Scientist: The target is MafI family immunity protein, from Eubacteriales.
Target sequence: MILIQEIEKTFPNIERFFTDQELYAFQHCSYHELELYDIGLGSLIETQLLQADKELMGTFAAYQIDQLQDMKRMILRLFWLHLQEREDTLF
Starting binder: SEELEELIERYRRARRAMQRFQEEVEEEMQAIRRSGGADSPREVRRLSRYREVLQEIFDEQFAPVVERLRAVLRRAAA

Modelled complex:
């Protein structure tokens, strides 16, 4: 299950893009509201993570995902789900 | 027509890759279930949510190709 594993490796770096207040707001938005983050956070994921990580890019390519827009949307939404799962385990 | 053929081939390759992805996720979920760990139900649920999100994005990427193919088939059936 290589794609999900490679995406999950990015999550600590994505958290560094946020202040605590920003992360709290992102974590508590709805799934539908994630579209609002595609431009800002999505651009950071694209420029800071995807362009610097040829292993991750190669993994996406192995699954025939070759558009940066799709890659960043996938990473962003899995990160949001990761935060939901983390909150659930605290309770 | 060359553009349409290229889009169809891109769709076919992507669909086969997504099928491989779905099989890999299902196998991992089965392995987690067999392990019997205390967190197995939570891990299976997590992977299932990830699979659904990735499948949704993949389908959205190729929806225009699907619409085009349906239009071509409807014309051929008339």
Every structure and every effect on binding we discuss is computed; none of these binders has been made or tested. The starting design is the first incumbent. Round one joins two substitutions on the binder's second helix, R42K + Y50R. Is the pair something I'd regret ordering, binding-wise?

Colleague: Probably; predicted binding gets far worse. In the incumbent, the binder's Arg42 forms a salt bridge with the target's Glu85 and also touches Thr89, while Tyr50 sits against the target's Ile4, Glu8, Leu78 and Leu81. The variant has no reliable modelled placement, so its new contacts can't be read. Putting a charge among Ile4, Leu78 and Leu81 may be costly, but this round can't divide the blame between the two. The starting design remains the incumbent.

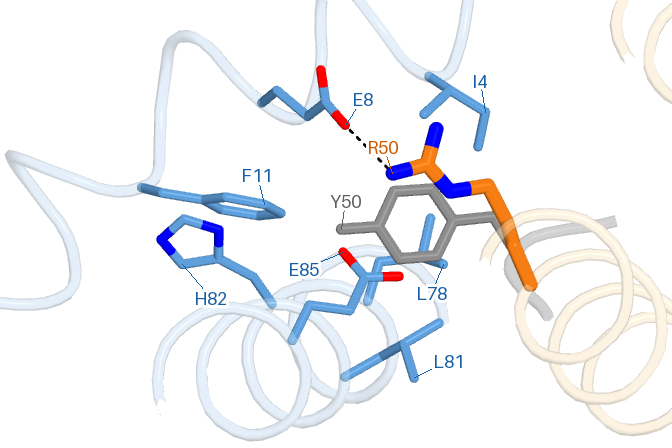
Close-up of Y50R from the R42K + Y50R pair, with the old side chain gray, the new one orange and the target's Ile4, Glu8, Phe11, Leu78, Leu81, His82 and Glu85 blue. Dashes in these pictures mark polar contacts in a single prediction; the text goes by what most predictions agree on, which may be fewer bonds.

Scientist: Next is R46K, one turn before Tyr50 on the same helix. Tell me whether it affects how the binder binds the target.

Colleague: It seems to: predicted binding improves, and Lys46 is carried forward. Arg46 forms a salt bridge with the target's Glu8 and rests against Glu85, and Lys46 does both as well. The positive charge suits this acidic pair either way. Why lysine comes out ahead of arginine isn't visible in the contacts.

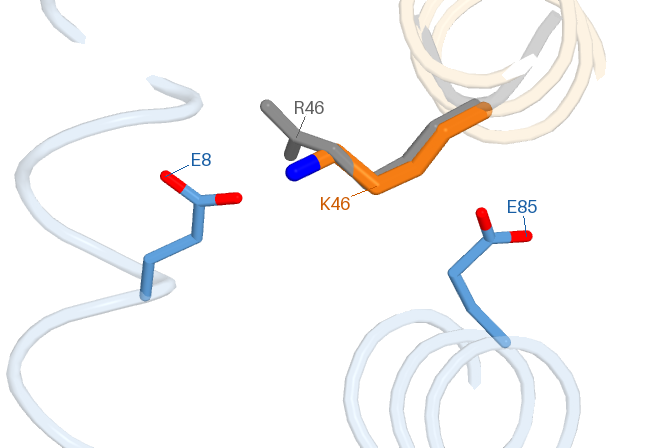
Close-up of R46K beside the target's Glu8 and Glu85.

Scientist: With Lys46 in the incumbent, the next substitution is R74L, near the binder's C-terminal end. True or false: it strengthens binding to the target.

Colleague: False; predicted binding is essentially unchanged, and Arg74 stays. Neither the arginine nor the leucine keeps any steady contact with the target. Swapping a charged side chain for a greasy one probably matters little here because the position lies outside the modelled interface.

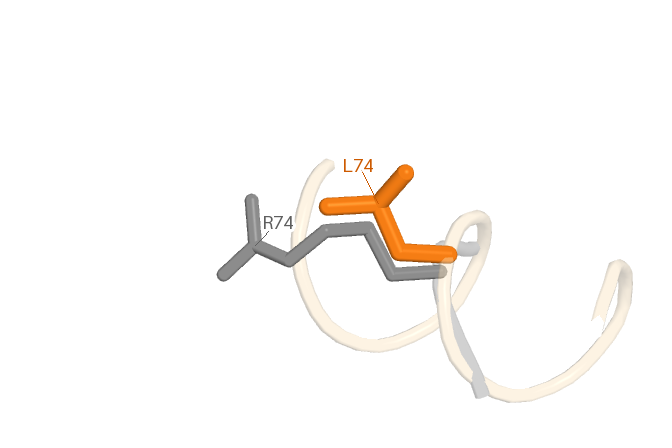
Close-up of R74L, with no target residue close enough to be drawn.

Scientist: Now a pair, L54T + Q61E, both on the second helix. Would one anticipate the variant to bind the target less well than the incumbent?

Colleague: Yes, its predicted binding is far weaker, so the incumbent stands. Its Leu54 lies against the target's Ile4, Met74 and Leu78. Its Gln61 hydrogen-bonds to the backbone of the target's Gln64 and touches Asp70. The variant's placement is too uncertain to read. Threonine offers less greasy surface to that first group, and glutamate brings a negative charge near Asp70; either could hurt, and the round doesn't separate them.

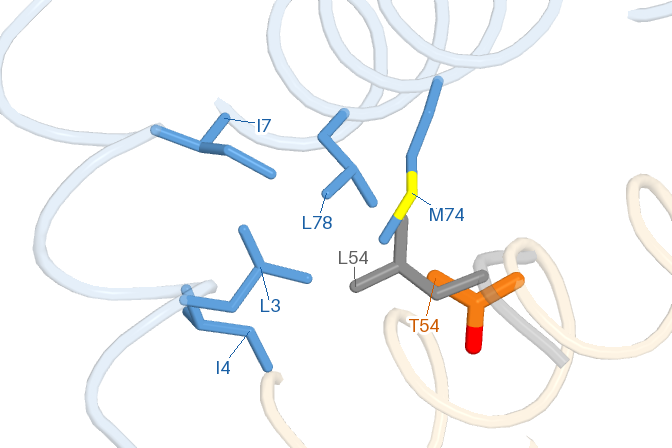
Close-up of L54T from the L54T + Q61E pair, with the target's Leu3, Ile4, Ile7, Met74 and Leu78.

Scientist: Then I57T, between those two positions. Claim: the variant and the incumbent bind the target about equally. True or false?

Colleague: False; the variant is predicted to bind far worse, and Ile57 stays. The isoleucine covers the target's Asp70, Arg73 and Met74. Threonine gives up all three, picking up a hydrogen bond to Tyr31 and a contact with Arg77 instead. Contacts made by the binder's Arg42, Leu47 and Val53 thin out too. The likely reason is that a more polar side chain can't replace the greasy cover.

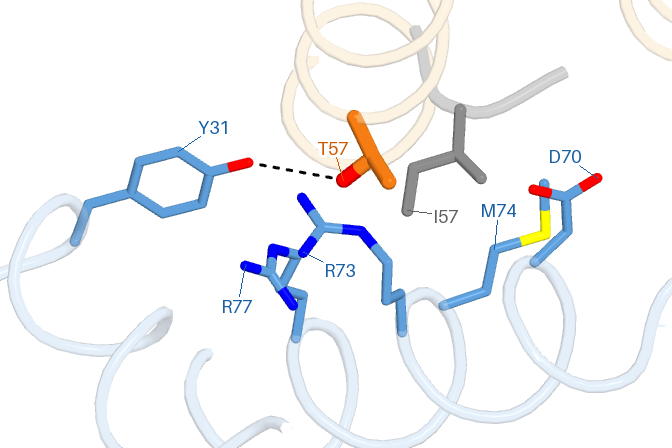
Close-up of I57T, with the target's Tyr31, Asp70, Arg73, Met74 and Arg77.

Scientist: Back to the start of the helix, with R42Y. Is that something I'd regret ordering, binding-wise?

Colleague: Probably; predicted binding gets far worse, and Arg42 stays. In the incumbent it has a salt bridge with the target's Glu85, a hydrogen bond to that residue's backbone and another to Thr89. Tyr42 still lies against Glu85 but makes none of those polar links. Losing the positive charge opposite a glutamate is the plainest explanation, though a few contacts elsewhere, from the binder's Glu24, Lys46 and Val53, fade as well.

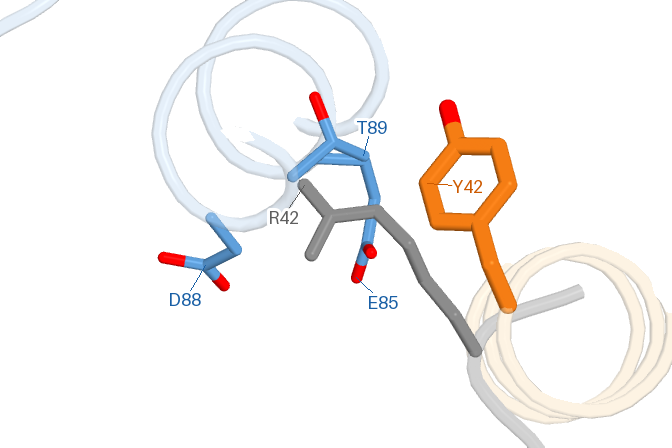
Close-up of R42Y, with the target's Glu85, Asp88 and Thr89.

Scientist: The next round takes Y50R alone, without the change at Arg42. Tell me whether it affects how the binder binds the target.

Colleague: It seems to: binding is predicted to weaken greatly, so Tyr50 stays. The incumbent's tyrosine has the same neighbours as before, the target's Ile4, Glu8, Leu78 and Leu81, and the arginine again has no dependable modelled position. This substitution is therefore enough by itself for a large predicted loss. What R42K contributes to the earlier pair remains unknown.

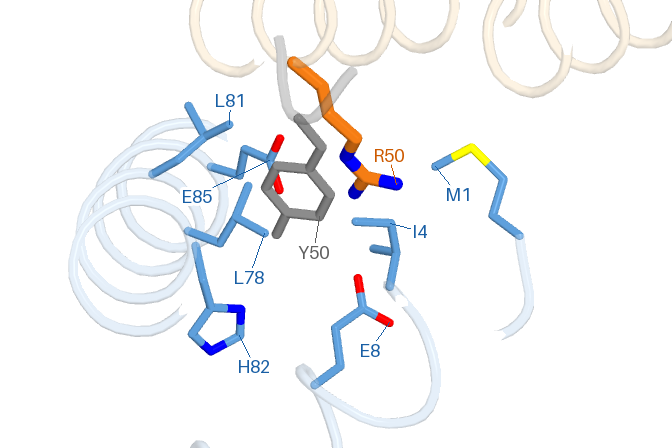
Close-up of Y50R as a single substitution, with the target's Met1, Ile4, Glu8, Leu78, Leu81, His82 and Glu85.

Scientist: If charge is the trouble, a greasy side chain might do. Y50L, then. True or false: it strengthens binding to the target.

Colleague: False; predicted binding gets far weaker, and the tyrosine stays. Leucine suits Ile4, Leu78 and Leu81 in polarity, yet it has neither the aromatic ring nor the hydroxyl of tyrosine. One or both probably matter. The variant's own pose is too unsure to show which contacts survive.

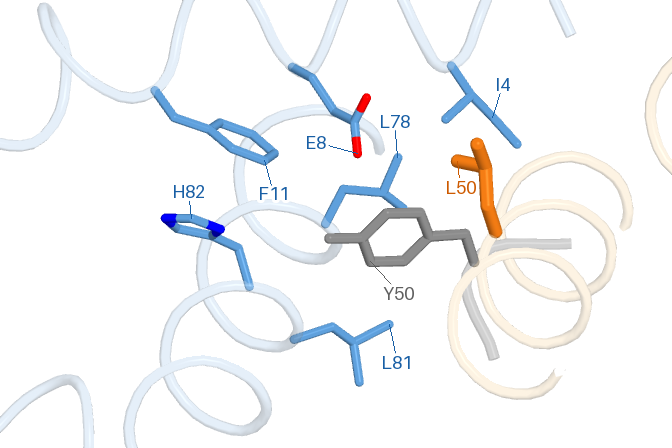
Close-up of Y50L, the variant laid onto the earlier design's pose, with the target's Ile4, Glu8, Phe11, Leu78, Leu81 and His82.

Scientist: One turn along, V53L adds a little bulk. Would one anticipate the variant to bind the target less well than the incumbent?

Colleague: Yes, its predicted binding is much weaker, and Val53 stays. The valine nestles against the target's Tyr31, Arg77, Leu78 and Leu81. Leucine is just as greasy but larger, so the likely problem is room rather than polarity. That stays tentative, since the variant has no trustworthy modelled placement.

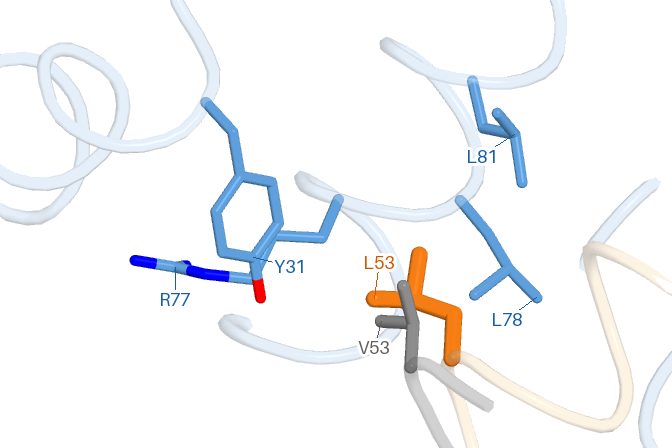
Close-up of V53L, with the target's Tyr31, Arg77, Leu78 and Leu81.

Scientist: The neighbouring residue gets a change of shape at constant size, L54I. Claim: the variant and the incumbent bind the target about equally. True or false?

Colleague: False; the variant is predicted to bind better, and it becomes the incumbent. Leu54 touches the target's Ile4, Met74 and Leu78; Ile54 keeps the last two and exchanges Ile4 for Leu3. The binder's Phe21 also gains Leu3, while Arg13, Arg42 and Val53 each lose a contact. The side chain stays greasy, which fits its neighbours, but this mixed tally doesn't explain the gain.

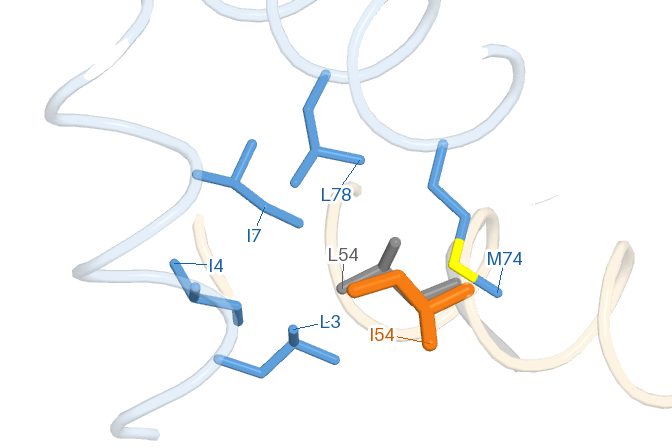
Close-up of L54I, with the target's Leu3, Ile4, Ile7, Met74 and Leu78.

Scientist: With Ile54 in place, the next substitution trims its neighbour: V53A. Is that something I'd regret ordering, binding-wise?

Colleague: Not really; predicted binding is about unchanged, though with no gain the valine stays. Val53 leans on the target's Tyr31, Arg77 and Leu78, whereas Ala53 only grazes them and Leu81. Ile54 also loses Leu3. Set beside V53L, this suggests the position tolerates a smaller side chain better than a larger one.

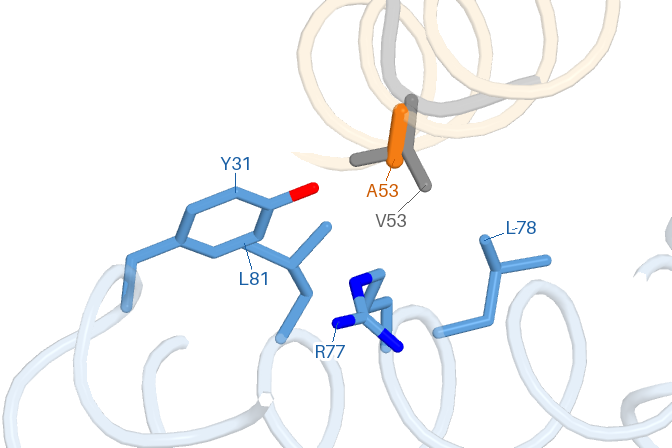
Close-up of V53A, with the target's Tyr31, Arg77, Leu78 and Leu81.

Scientist: Back to Tyr50, keeping the ring this time: Y50F. Tell me whether it affects how the binder binds the target.

Colleague: It seems to: binding is predicted to weaken greatly, so the tyrosine stays. Phe50 still covers the target's Ile4, Leu78 and Leu81 but loses contact with Glu8. Only the hydroxyl has gone, so that polar group probably matters here. Arginine and leucine lack it too, which fits their poor showing.

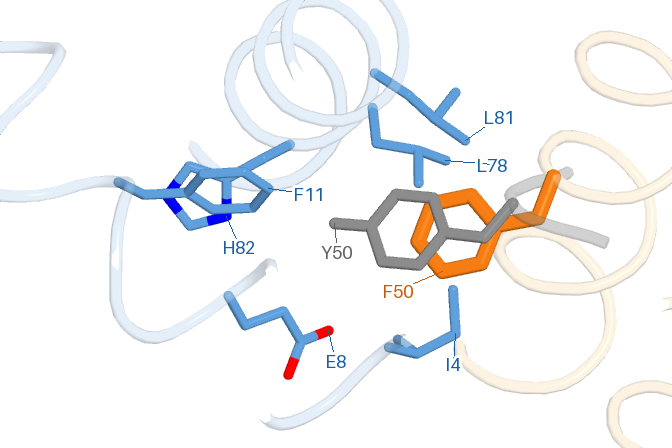
Close-up of Y50F, with the target's Ile4, Glu8, Phe11, Leu78, Leu81 and His82.

Scientist: The next round spans both helices: A17G on the first and Q61S on the second. True or false: A17G + Q61S strengthens binding to the target.

Colleague: True, predicted binding improves, and both substitutions are carried forward. Ala17 sits against the target's Tyr63 and Gln64, which Gly17 scarcely reaches. Gln61 touches Asp70, while Ser61 hydrogen-bonds to it. Elsewhere, Arg20 gains Tyr63 and Val53 gains Leu81, but Lys46 loses its contact with Glu85 and Ile54 its contact with Leu3. A short polar side chain does suit Asp70, yet the credit can't be split between the two.

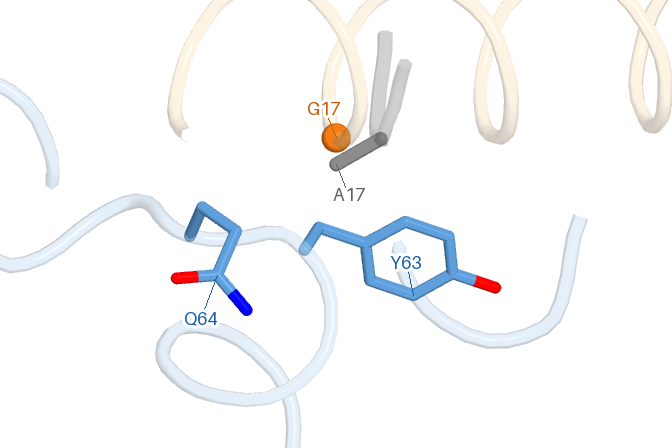
Close-up of A17G from the A17G + Q61S pair, with the target's Tyr63 and Gln64.

Scientist: Another pair on that new incumbent, E24D + I57V, each side chain shortened by one carbon. Would one anticipate the variant to bind the target less well than the incumbent?

Colleague: No, its predicted binding is comparable, and the incumbent is kept. Glu24, on the first helix, hydrogen-bonds to the target's Tyr63 and to the backbone of Met1. Asp24 keeps the Tyr63 bond but loses the Met1 one. Val57 retains all of Ile57's contacts, with Asp70, Arg73 and Met74. Charge at one site and greasy character at the other both survive, which may be why little changes.

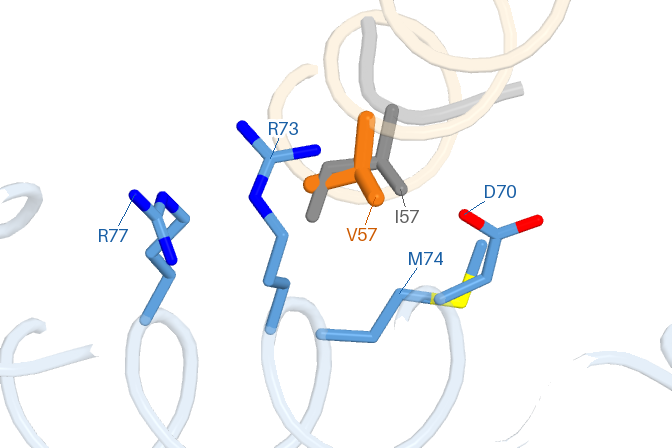
Close-up of I57V from the E24D + I57V pair, with the target's Asp70, Arg73, Met74 and Arg77.

Scientist: Now I57V by itself. Claim: the variant and the incumbent bind the target about equally. True or false?

Colleague: True, about equally, as far as the predictions go, and Ile57 stays. Valine again touches the target's Asp70, Arg73 and Met74, just as isoleucine does. Compared with the threonine tried earlier, valine is of similar size but not polar, so greasy character seems to be what counts here.

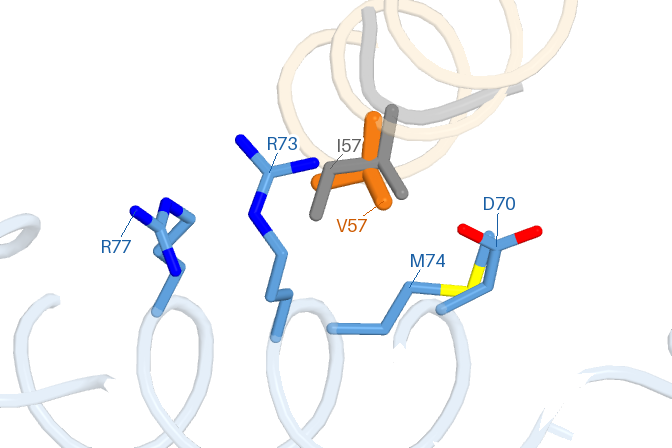
Close-up of I57V as a single substitution, with the target's Asp70, Arg73, Met74 and Arg77.

Scientist: Glu24 gets a bolder change, E24I. Is that something I'd regret ordering, binding-wise?

Colleague: Probably; predicted binding gets worse, and Glu24 stays. Ile24 still rests against the target's Met1 and Tyr63, but it can't form the glutamate's hydrogen bonds to Tyr63 and the Met1 backbone. Losing those polar links is the likely cost. Arg42 also loses some of its contact with Glu85, though its salt bridge remains.

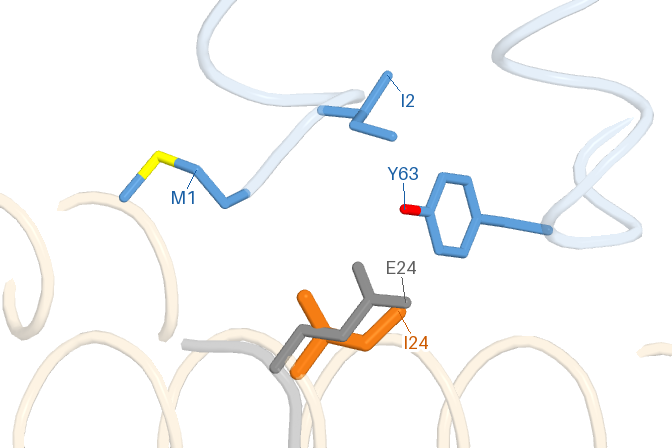
Close-up of E24I, with the target's Met1, Ile2 and Tyr63.

Scientist: V53A returns, now on the incumbent with Gly17 and Ser61. Tell me whether it affects how the binder binds the target.

Colleague: It doesn't appear to; predicted binding is about the same, and Val53 stays. As before, alanine only skims the target's Tyr31, Arg77, Leu78 and Leu81, where valine sits firmly against them. The lighter contact seems to carry little penalty in either background.

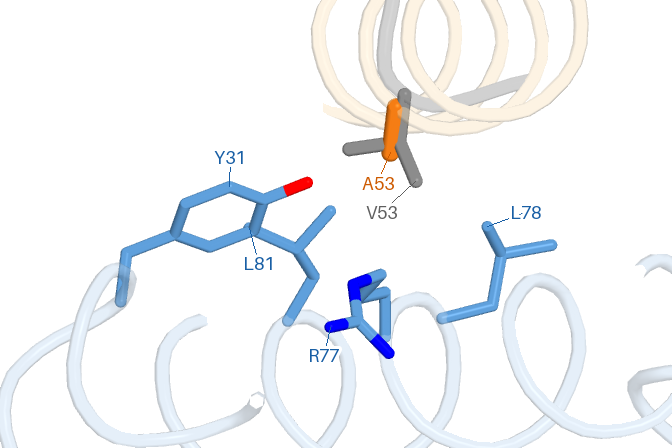
Close-up of V53A on the newer incumbent, with the target's Tyr31, Arg77, Leu78 and Leu81.

Scientist: Then K46Y + E56L, two charged residues replaced on the second helix. True or false: the pair strengthens binding to the target.

Colleague: False; predicted binding gets far weaker, and the incumbent stands. Lys46 has a salt bridge with the target's Glu8, while Tyr46 only leans on Glu85. Glu56 hydrogen-bonds to the target's Tyr31 and touches it; Leu56 keeps just the touch. Contacts from the binder's Arg42, Leu47 and Val53 also drop away. Lost polar partners probably hurt, but the shares of the two substitutions can't be told apart.

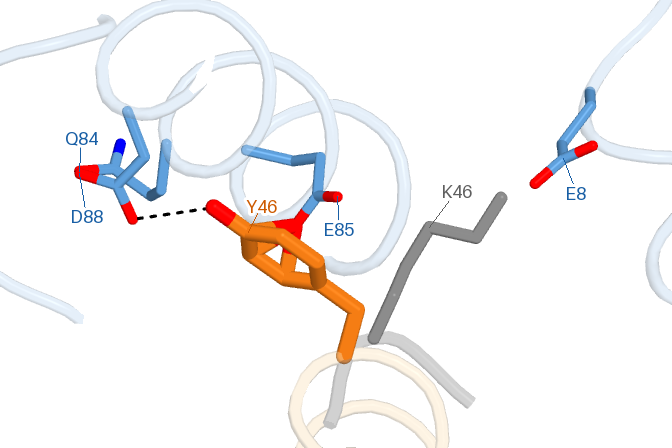
Close-up of K46Y from the K46Y + E56L pair, with the target's Glu8, Gln84, Glu85 and Asp88.

Scientist: That was the last round. Which design finishes as the incumbent?

Colleague: The one carrying R46K, L54I, A17G and Q61S. It is predicted to bind far better than the starting design.
Final binder: SEELEELIERYRRARRGMQRFQEEVEEEMQAIRRSGGADSPREVRKLSRYREVIQEIFDESFAPVVERLRAVLRRAAA

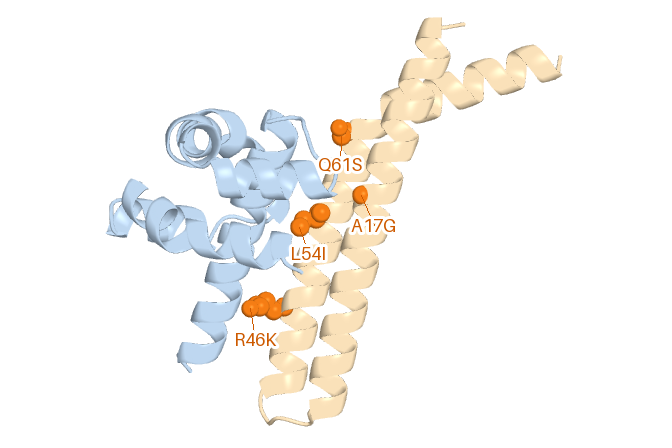
The whole final complex, target pale blue and binder pale orange, with the side chains that differ from the start as orange spheres.

Scientist: So what does this target want from a binder?

Colleague: The predictions favor a second helix that is greasy in the middle and carries positive charge towards the target's acidic residues. Position 50 is the strictest: keep tyrosine, since arginine, leucine and phenylalanine all fare far worse. Position 53 wants something small, valine or alanine, and not leucine. Position 54 favors isoleucine over leucine; threonine looks doubtful, though it was tried only alongside Q61E. Position 57 wants a greasy isoleucine or valine, not threonine.

Scientist: And the polar positions?

Colleague: Keep arginine at 42, facing the target's Glu85; tyrosine is a poor substitute, and lysine is unresolved. At 46, lysine is favored over arginine, facing Glu8. On the first helix, Glu24 earns its place through hydrogen bonds; isoleucine is worse, while aspartate looks tolerable in its one paired trial. Gly17 and Ser61 are favored only as a pair, and Glu56 is worth keeping, though its own weight is unproven. Phe21, Leu47 and Glu60 also touch the target, but no substitution tests them. Above all, the predictions favor not trading away a side chain's charge or hydroxyl where it meets a polar partner, and not adding bulk at 53.